Student: The target is a DUF1795 domain-containing protein from Oscillospiraceae: MIGGNYMLQFAGGRFSAHGVSFTMPDGFYLHDEMFHPFALCCLSPNQRVYITVEIAPDGREVLSGLQALFEENPSLHPASVVRPITVNATRGYDVLYDCNNISYYQARLRFAGGQIVTCIAQCEQQSGMDLRENTAVQALLHTIRAE

The starting binder is a nanobody, numbered sequentially along its chain: QVQLQESGGGLVMTGGSLRLSCAVSGRTSSPKLMAWFRQAPGKEREFVSGMWWDDGSTYSADSVKDRFTISRDKTKNTVYLQMNSLKPEDTAVYYCAASVIDSRALLRHDRFFDYWGQGTQVTVSS

The two are predicted to dock like this:
């Protein structure tokens, strides 16, 4: 049961919810129809990079939430430490990890209003791509802002 | 690791019903997404129905959304697929799949699921 007021709003080229907005990277396409509250998945034209963004109105502390992810899911193999980041004066944490030949990058940002934005990028592990330094991932991250 | 075991498949007449079960076990597994996929002979595996484990939200393919219902029993760590008004085109091996990624976006492609069961055969005869 997907629909109603659970979807991101789209206006002026930006997706938004809960007073936070972002844009899809240039050239990316939406993956199927939008179907989960306040989240979307988009992919690169060659379908090698997938980026999922969720805007939640609140959530648990970002660092402990990321650390719990690995404690609760031993199939996820950290490929970096969980490190602090700052994007446009918004603080958060990020991490690289692997599972089943897929490489993942996850960033979580906490806004002053309590909102948590979760950005997860993924690609085939054997591509050797550094998702943390991926141009489209970084471009998307730097569009995330409070409205 | 997450382990998935399907059961409940079988032979049924057109218009009949079946309920598939998927027992979820594993050392410290707490899947975030659960889904059913199916693969008919000579065809690619396709998405049937999925759910977010924590809040129970669900999503189904258009071809089955008014006939199939995914559900769960958290105390038994089991996911179900209730299949009603079955048609011959529903004949397939049905697979349970799980993802442990902490994301709320529903993804319908099999590449986003980390764990798979062995499959259970459903045959719908005329």
């Amino acid at each position: 049961m997907i629909g109603g007021n659970y979807m991101l709003q789209f206006a002026g080229g930006r997706f938004s919810a809960h007073g936070v907005s972002f844009t899809m990277p240039d050239g990316f396409y939406l993956h199927d129809e939008m179907f989960h509250p306040f989240a979307l998945c988009c992919l690169s034209p060659n379908q090698r990079v997938y980026i999922t963004v969720e805007i939640a109105p609140d959530g648990r502390e970002v660092l402990s939430g990321l650390q719990a992810l690995f404690e609760e899911n031993p199939s996820l193999h950290p490929a970096s430490v969980v490190r602090p980041i700052t994007v446009n004066a918004t603080r958060g944490y990020d991490v690289l990890y692997d599972c089943n030949n897929i490489s993942y990058y996850q960033a979580r940002l906490r806004f002053a209003g309590g909102q948590i934005v979760t950005c997860i990028a993924q690609c085939e592990q054997q591509s050797g791509m550094d998702l943390r330094e991926n141009t489209a991932v970084q471009a998307l991250l730097h569009t995330i802002r409070a409205e | 690791q997450v382990q998935l075991q399907e059961s409940g498949g079988g032979l049924v007449m057109t218009g009949g019903s079946l309920r598939l079960s998927c027992a979820v076990s594993g050392r410290t597994s707490s899947p975030k997404l659960m889904a059913w996929f199916r693969q008919a002979p000579g065809k690619e595996r396709e998405f049937v129905s999925g759910m977010w484990w924590d809040d129970g939200s669900t999503y189904s393919a258009d071809s089955v959304k008014d006939r199939f219902t995914i559900s769960r029993d958290k105390t038994k760590n089991t996911v179900y697929l209730q299949m009603n008004s079955l048609k011959p085109e529903d004949t397939a091996v049905y697979y349970c799949a799980a993802s442990v990624i902490d994301s709320r976006a529903l993804l319908r492609h099999d590449r986003f699921f980390d764990y798979w069961g062995q499959g259970t055969q459903v045959t719908v005869s005329s």

Tutor: All structures and binding outcomes here come from assessing computed interfaces, not from measurements.

Student: The first variant makes S103N and H109Y in the binder's CDR3 loop, where the start has no reliably modelled contacts. Does it bind more or less avidly?

Tutor: More avidly, the prediction says, so it becomes the baseline. Asn103 rests on target Ile120 and hydrogen-bonds to Gln122, while Tyr109 meets target His31. Either change could help settle the loop.

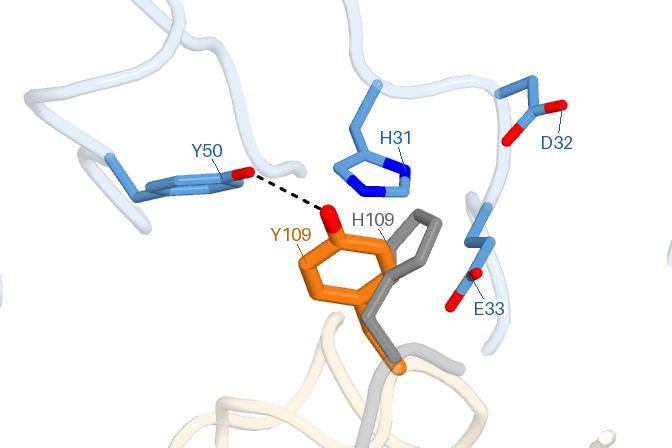
H109Y beside target His31 and Asp32, with the old side chain gray, the new one orange and target residues blue. These views use one predicted model apiece and draw its polar contacts as dashes; the discussion ignores those that don't recur across predictions.

Student: Next come L106Y, Y109F and F112I. The old residues touch target Cys41, His31, and Tyr50 with Gln122, respectively. Does binding improve on the baseline?

Tutor: No, predicted binding declines. Tyr106 adds target His31 and Tyr50, and Phe109 moves to Tyr50, but Ile112 only grazes the target. Losing the ring at 112 may matter, though its effect isn't isolated.

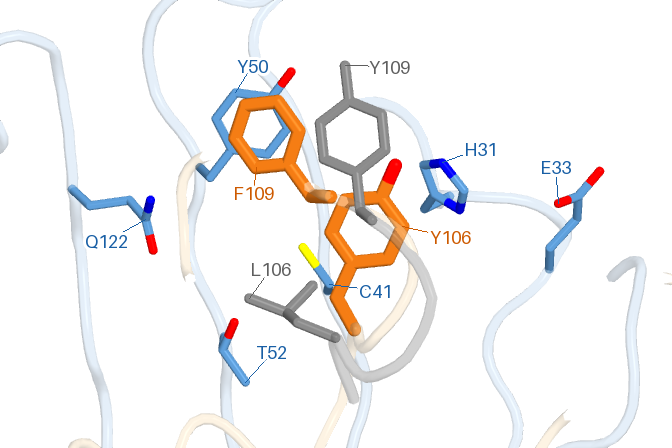
L106Y and Y109F near target His31, Cys41 and Tyr50.

Student: Binder Arg108 pairs with target Asp32 and Glu33, Phe113 has no lasting contact, and Asp114 touches target Cys99 and Asn100. Would R108K, F113Y and D114M bind better or worse?

Tutor: Better, as modelled, and all three stay. Lys108 keeps the salt bridge to target Asp32, Met114 lies against target Cys99, and Tyr113 remains unengaged. Binder Ile101, Leu106 and Tyr109 gain contacts, so the loop may fit better overall.

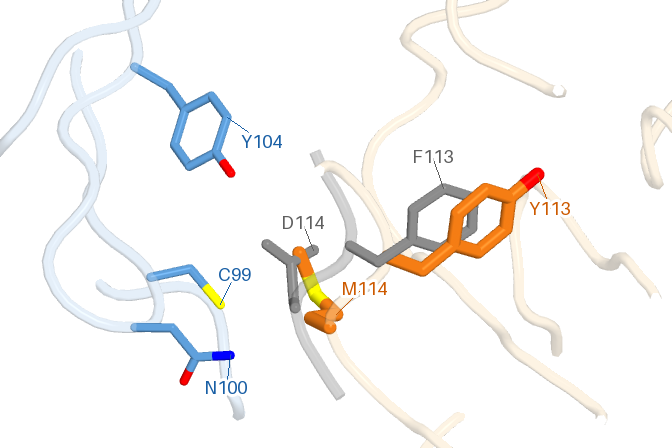
D114M and F113Y with target Cys99, Asn100 and Tyr104.

Student: Binder Ser29 bonds backbone to backbone with target Glu72, and Asp102 lies near the like-charged target Glu54. Ile101 nestles among target Leu76, Tyr97, Tyr104 and Ile120. After S29N, I101W and D102W, is binding more or less avid?

Tutor: Far less avid in the prediction, with no dependable binding arrangement. Two adjacent tryptophans may simply be too bulky here.

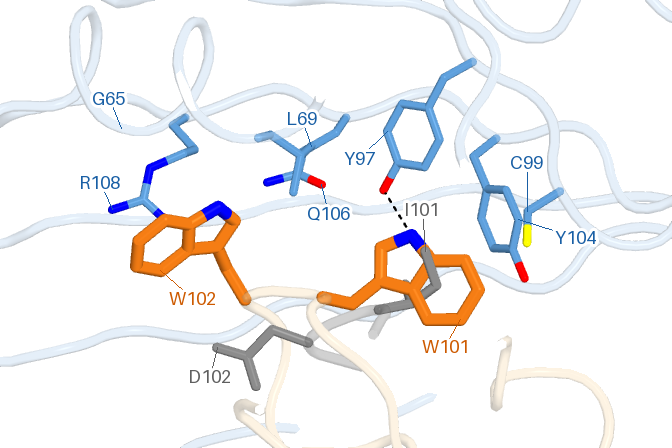
I101W and D102W near target Leu69, Tyr97 and Tyr104.

Student: I101F alters that same buried-looking position, and Y109L removes a tyrosine that touches target His31 and hydrogen-bonds to Asp32. Is that an improvement?

Tutor: No, computed binding declines. Phe101 loses target Leu76, and Leu109 touches target His31 and Tyr50 but has no hydroxyl for Asp32. The binder shifts, perhaps to accommodate the larger ring at 101.

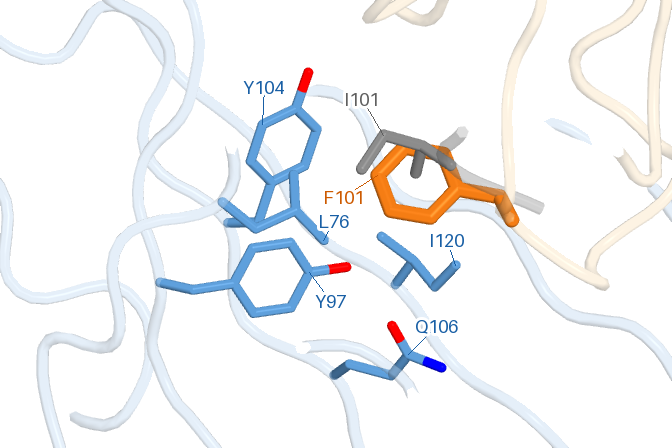
I101F among target Leu76, Tyr97, Tyr104 and Ile120.

Student: Binder Arg104 forms a salt bridge with target Glu54. Would R104H bind better or worse than the baseline?

Tutor: It is predicted to bind better, and is carried forward. His104 hydrogen-bonds to target Glu54 and also leans on target His36. A compact ring serving both neighbors seems to suit this spot better than a long charged chain.

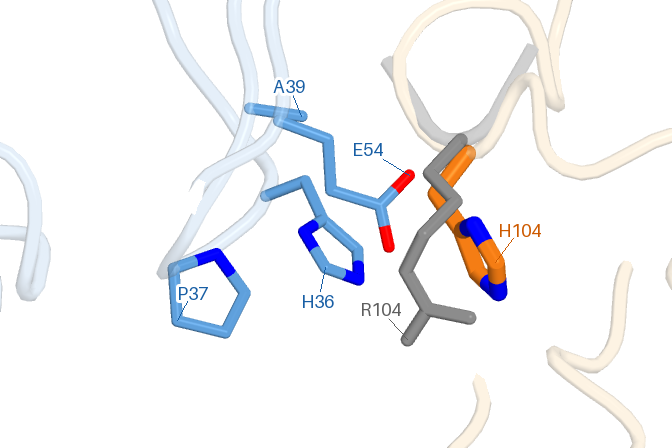
R104H beside target His36 and Glu54.

Student: Binder Val100 touches target Asn73, Lys108 pairs with target Asp32, and Arg111 engages target Tyr50 and Glu124. Do V100P, K108M and R111N make binding more or less avid?

Tutor: Much less avid, by prediction, and the binder finds no convincing placement. Two positive charges that faced acidic partners are gone, and proline may distort CDR3. Any of these could contribute.

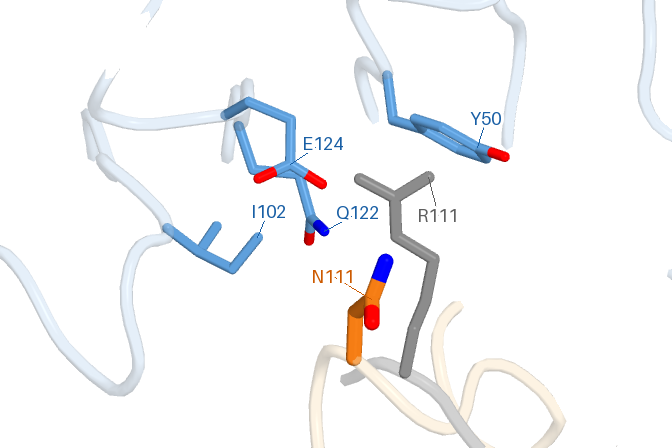
R111N near target Tyr50, Gln122 and Glu124.

Student: What about K108R with Y115R? Lys108 has that bridge to target Asp32, and Tyr115 lies against target Ser75 and hydrogen-bonds to it. Does binding improve?

Tutor: No, modelled binding falls sharply. The arginines keep the bridge and the hydrogen bond, but packing on target Ser75 and Glu54 goes, as does binder Arg111's bond to target Tyr50. Arginine at 108 appears in earlier baselines, so Y115R is the likelier cause, though unproven.

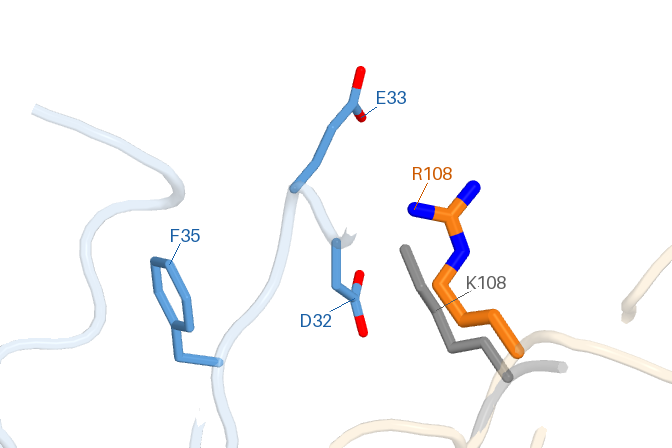
K108R with target Asp32, Glu33 and Phe35.

Student: In CDR2, Trp52 sits against target His36. Would W52Y be better or worse?

Tutor: Far worse in predicted binding. Tyr52 still touches His36, but binder Ala105 loses target Ala39 and Leu40, and Leu106 loses target Thr52. In this baseline, the swap may disturb how CDR3 sits.

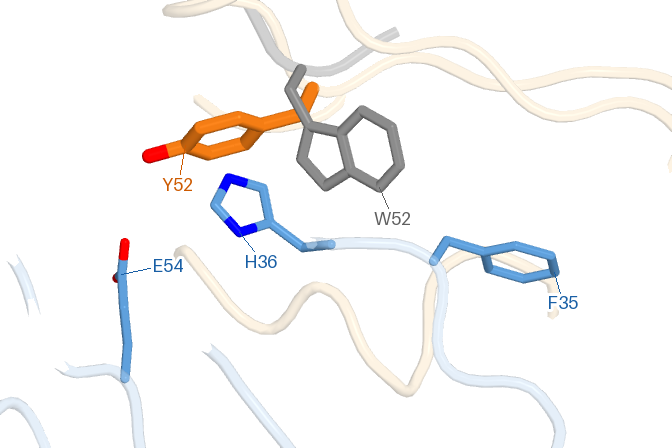
W52Y near target Phe35, His36 and Glu54.

Student: In CDR1, Thr28 touches target Glu72, while Ser29 now lacks a steady partner. After T28V and S29D, does the binder hold on more or less avidly?

Tutor: More avidly, it seems from the prediction, and both changes stay. Val28 only brushes the target, but Asp29 meets target Asn73 and hydrogen-bonds to Ser75. Binder Ser30 gains backbone hydrogen bonds with target Glu72 and Asn73, suggesting a better-anchored CDR1.

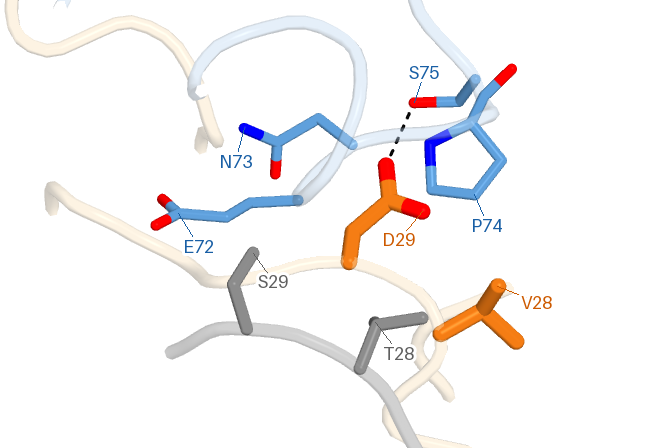
S29D and T28V along target Glu72 to Ser75, with the old binder overlaid on the new pose.

Student: H104R returns arginine to where histidine contacts target His36 and Glu54. Does that improve on this baseline?

Tutor: No, expected binding declines. Arg104 regains the salt bridge and touches target Pro37 instead of His36, while binder Lys108 and Tyr109 come off target Phe35. Both directions of this swap favor histidine, probably for its shape.

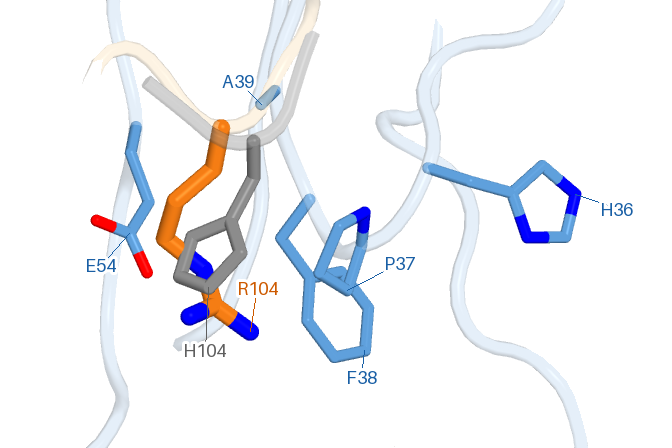
H104R beside target His36, Pro37 and Glu54.

Student: Tyr59 in CDR2 rests on target Phe35. Would Y59E bind better or worse?

Tutor: Worse, the prediction says. Glu59 finds no stable contact, and binder Trp52 and Leu107 also lose Phe35, although Ala105 gains it. A carboxylate is probably a poor replacement for a ring against this nonpolar side chain.

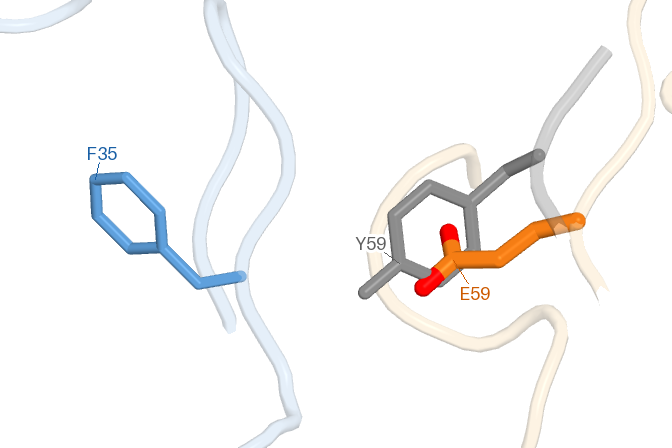
Y59E next to target Phe35.

Student: Binder Val28 skims target Glu72 and Pro74, Asp29 holds target Asn73 and Ser75, and Asp102 skims target Glu54 and Ile120. With V28I, D29E and D102S, is binding more or less avid?

Tutor: Far less avid, as computed. Ile28 and Ser102 remain marginal, Glu29 has no steady partner, and the binder shifts and loses Ser30's backbone bonds. Glutamate keeps the charge but may be too long for aspartate's place.

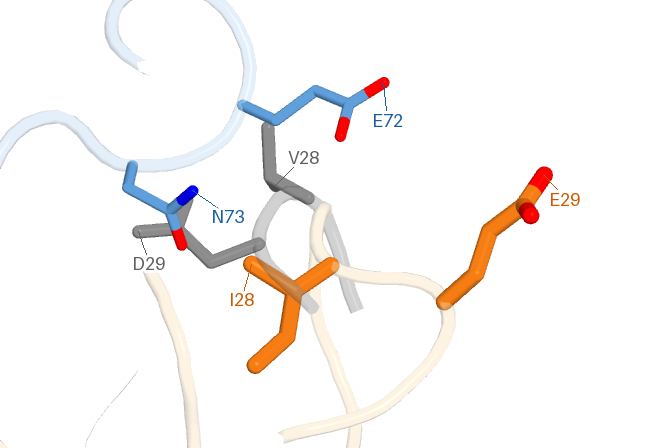
D29E and V28I near target Glu72 and Asn73, with the old binder overlaid on the new pose.

Student: Binder Ile101 sits among target Leu76, Tyr97 and Tyr104, and Arg111 hydrogen-bonds to target Tyr50. Do I101R and R111Y improve binding?

Tutor: No, predicted binding drops steeply, leaving no trustworthy pose. Putting a charge in a hydrophobic patch is a plausible cause, but losing Arg111 may matter too.

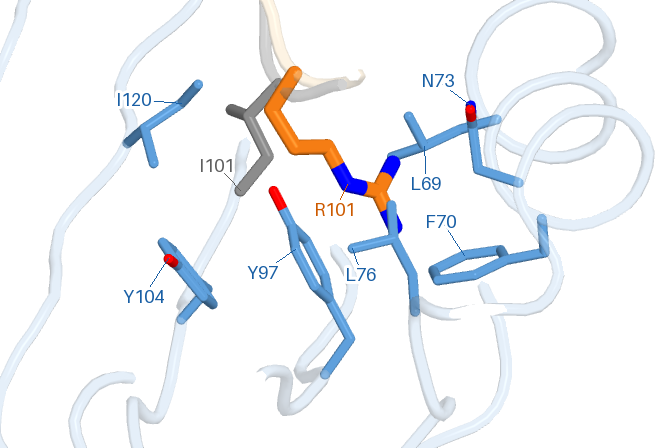
I101R among target Leu76, Tyr97 and Tyr104, with the variant overlaid on the earlier design's pose.

Student: Binder Val100 touches target Asn73 and Leu76, and Ala105 lies on the target strand at Ala39, Leu40 and Cys41. Would V100S with A105M be better or worse?

Tutor: Much worse, by prediction, with no reliable complex to inspect. Methionine may not fit where alanine does, and serine gives up valine's nonpolar surface.

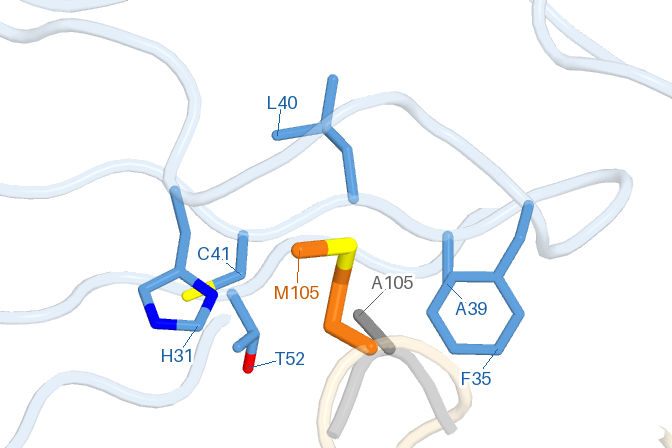
A105M by target Ala39, Leu40 and Cys41, with the variant overlaid on the earlier design's pose.

Student: Binder Tyr59 covers target Phe35, and Asn103 now hydrogen-bonds to target Thr52. After Y59S and N103D, is binding more or less avid?

Tutor: Far less avid, as modelled. Ser59 hardly reaches Phe35. Asp103 keeps its bond, but binder Lys108 and Tyr109 lose theirs to target Asp32. The missing ring, or extra negative charge near an acidic surface, could be responsible.

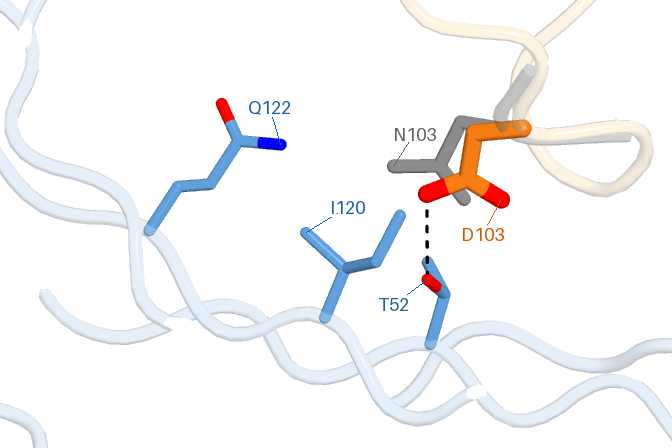
N103D with target Thr52, Ile120 and Gln122.

Student: Next is W52Y with S99R. Trp52 now touches target Phe35 and His36, while Ser99 in CDR3 has no regular contact. Does binding improve?

Tutor: Yes, predicted binding improves, and both are kept. Tyr52 touches only His36, Arg99 hydrogen-bonds to target Gln122, and binder His104 adds a backbone bond to target Glu54. Since W52Y alone fares badly, Arg99 may supply the gain, but CDR1 also differs between those variants.

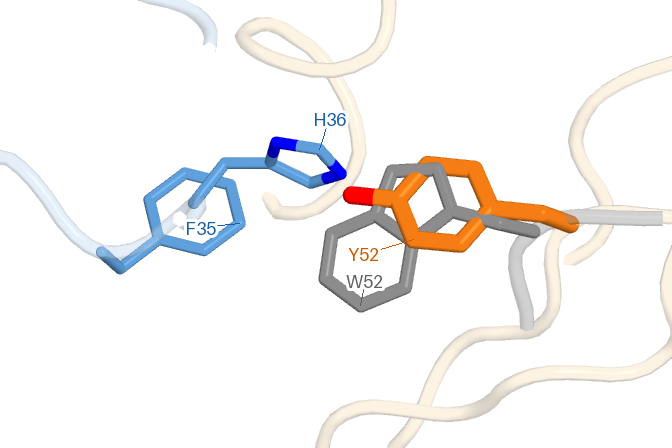
W52Y beside target Phe35 and His36.

Student: Binder Leu106 contacts target Cys41 and Thr52, and Tyr109 contacts target His31, Asp32 and Phe35. Would L106Y with Y109W bind better or worse?

Tutor: Far worse, the prediction says. Tyr106 bonds to the backbone of target Cys41 but leaves Thr52, while Trp109 trades target Asp32 and Phe35 for Leu43 and Tyr50. The binder shifts and loses CDR1 contacts with target Glu72, suggesting that the larger rings push it out of place.

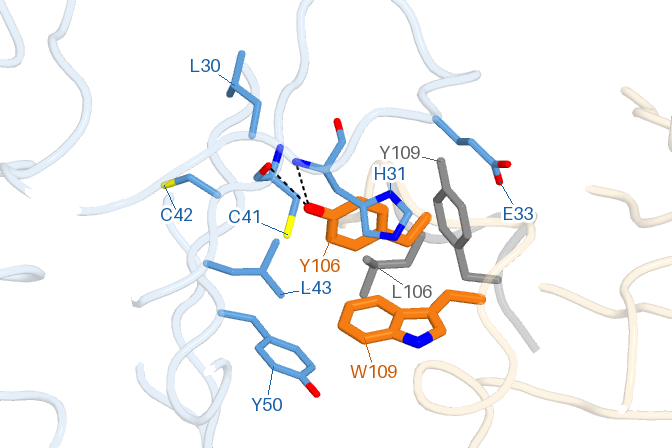
L106Y and Y109W near target His31, Cys41, Leu43 and Tyr50.

Student: Which design is best overall?

Tutor: The baseline that adds W52Y and S99R, predicted to bind far better than the start: QVQLQESGGGLVMTGGSLRLSCAVSGRVDSPKLMAWFRQAPGKEREFVSGMYWDDGSTYSADSVKDRFTISRDKTKNTVYLQMNSLKPEDTAVYYCAARVIDNHALLKYDRFYMYWGQGTQVTVSS

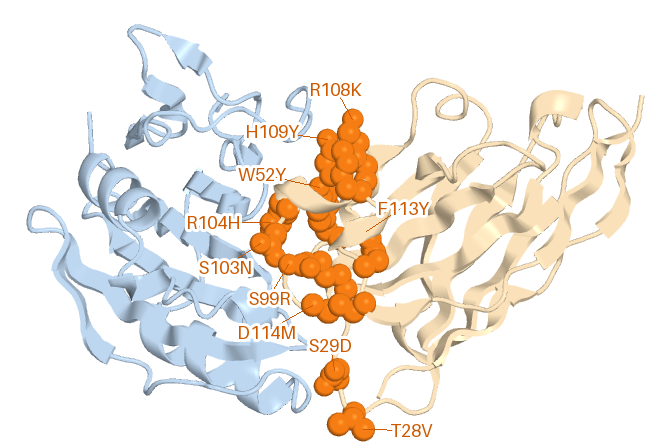
The whole final complex, with the target pale blue, the binder pale orange and side chains that differ from the start as orange spheres.

Student: What does this target want from a binder?

Tutor: The predictions favor an interface carried mainly by CDR3, with modestly sized nonpolar side chains. Binder Val100 and Ile101 cover the patch around target Leu76, Tyr97 and Tyr104, while Ala105 and Leu106 fit against the target strands at Cys41 and Thr52. Rings suit the binder at Tyr59, facing target Phe35, at Phe112, facing target Tyr50, and at Tyr109, which also bonds to target Asp32.

They also favor well-placed hydrogen bonds: binder Arg99, Asn103, His104 and Arg111 reach target Gln122, Thr52, Glu54 and Tyr50, respectively. In CDR1, the short Asp29 and the Ser30 backbone hold the target from Glu72 to Ser75.

Single changes argue against arginine at binder position 104 and glutamate at 59, while tyrosine at 52 depends on the accompanying changes. With less certainty, since they come in combinations, the predictions also discourage bulk or charge at 101, larger side chains at 29, 105 and 106, and replacing Tyr109 or Arg111.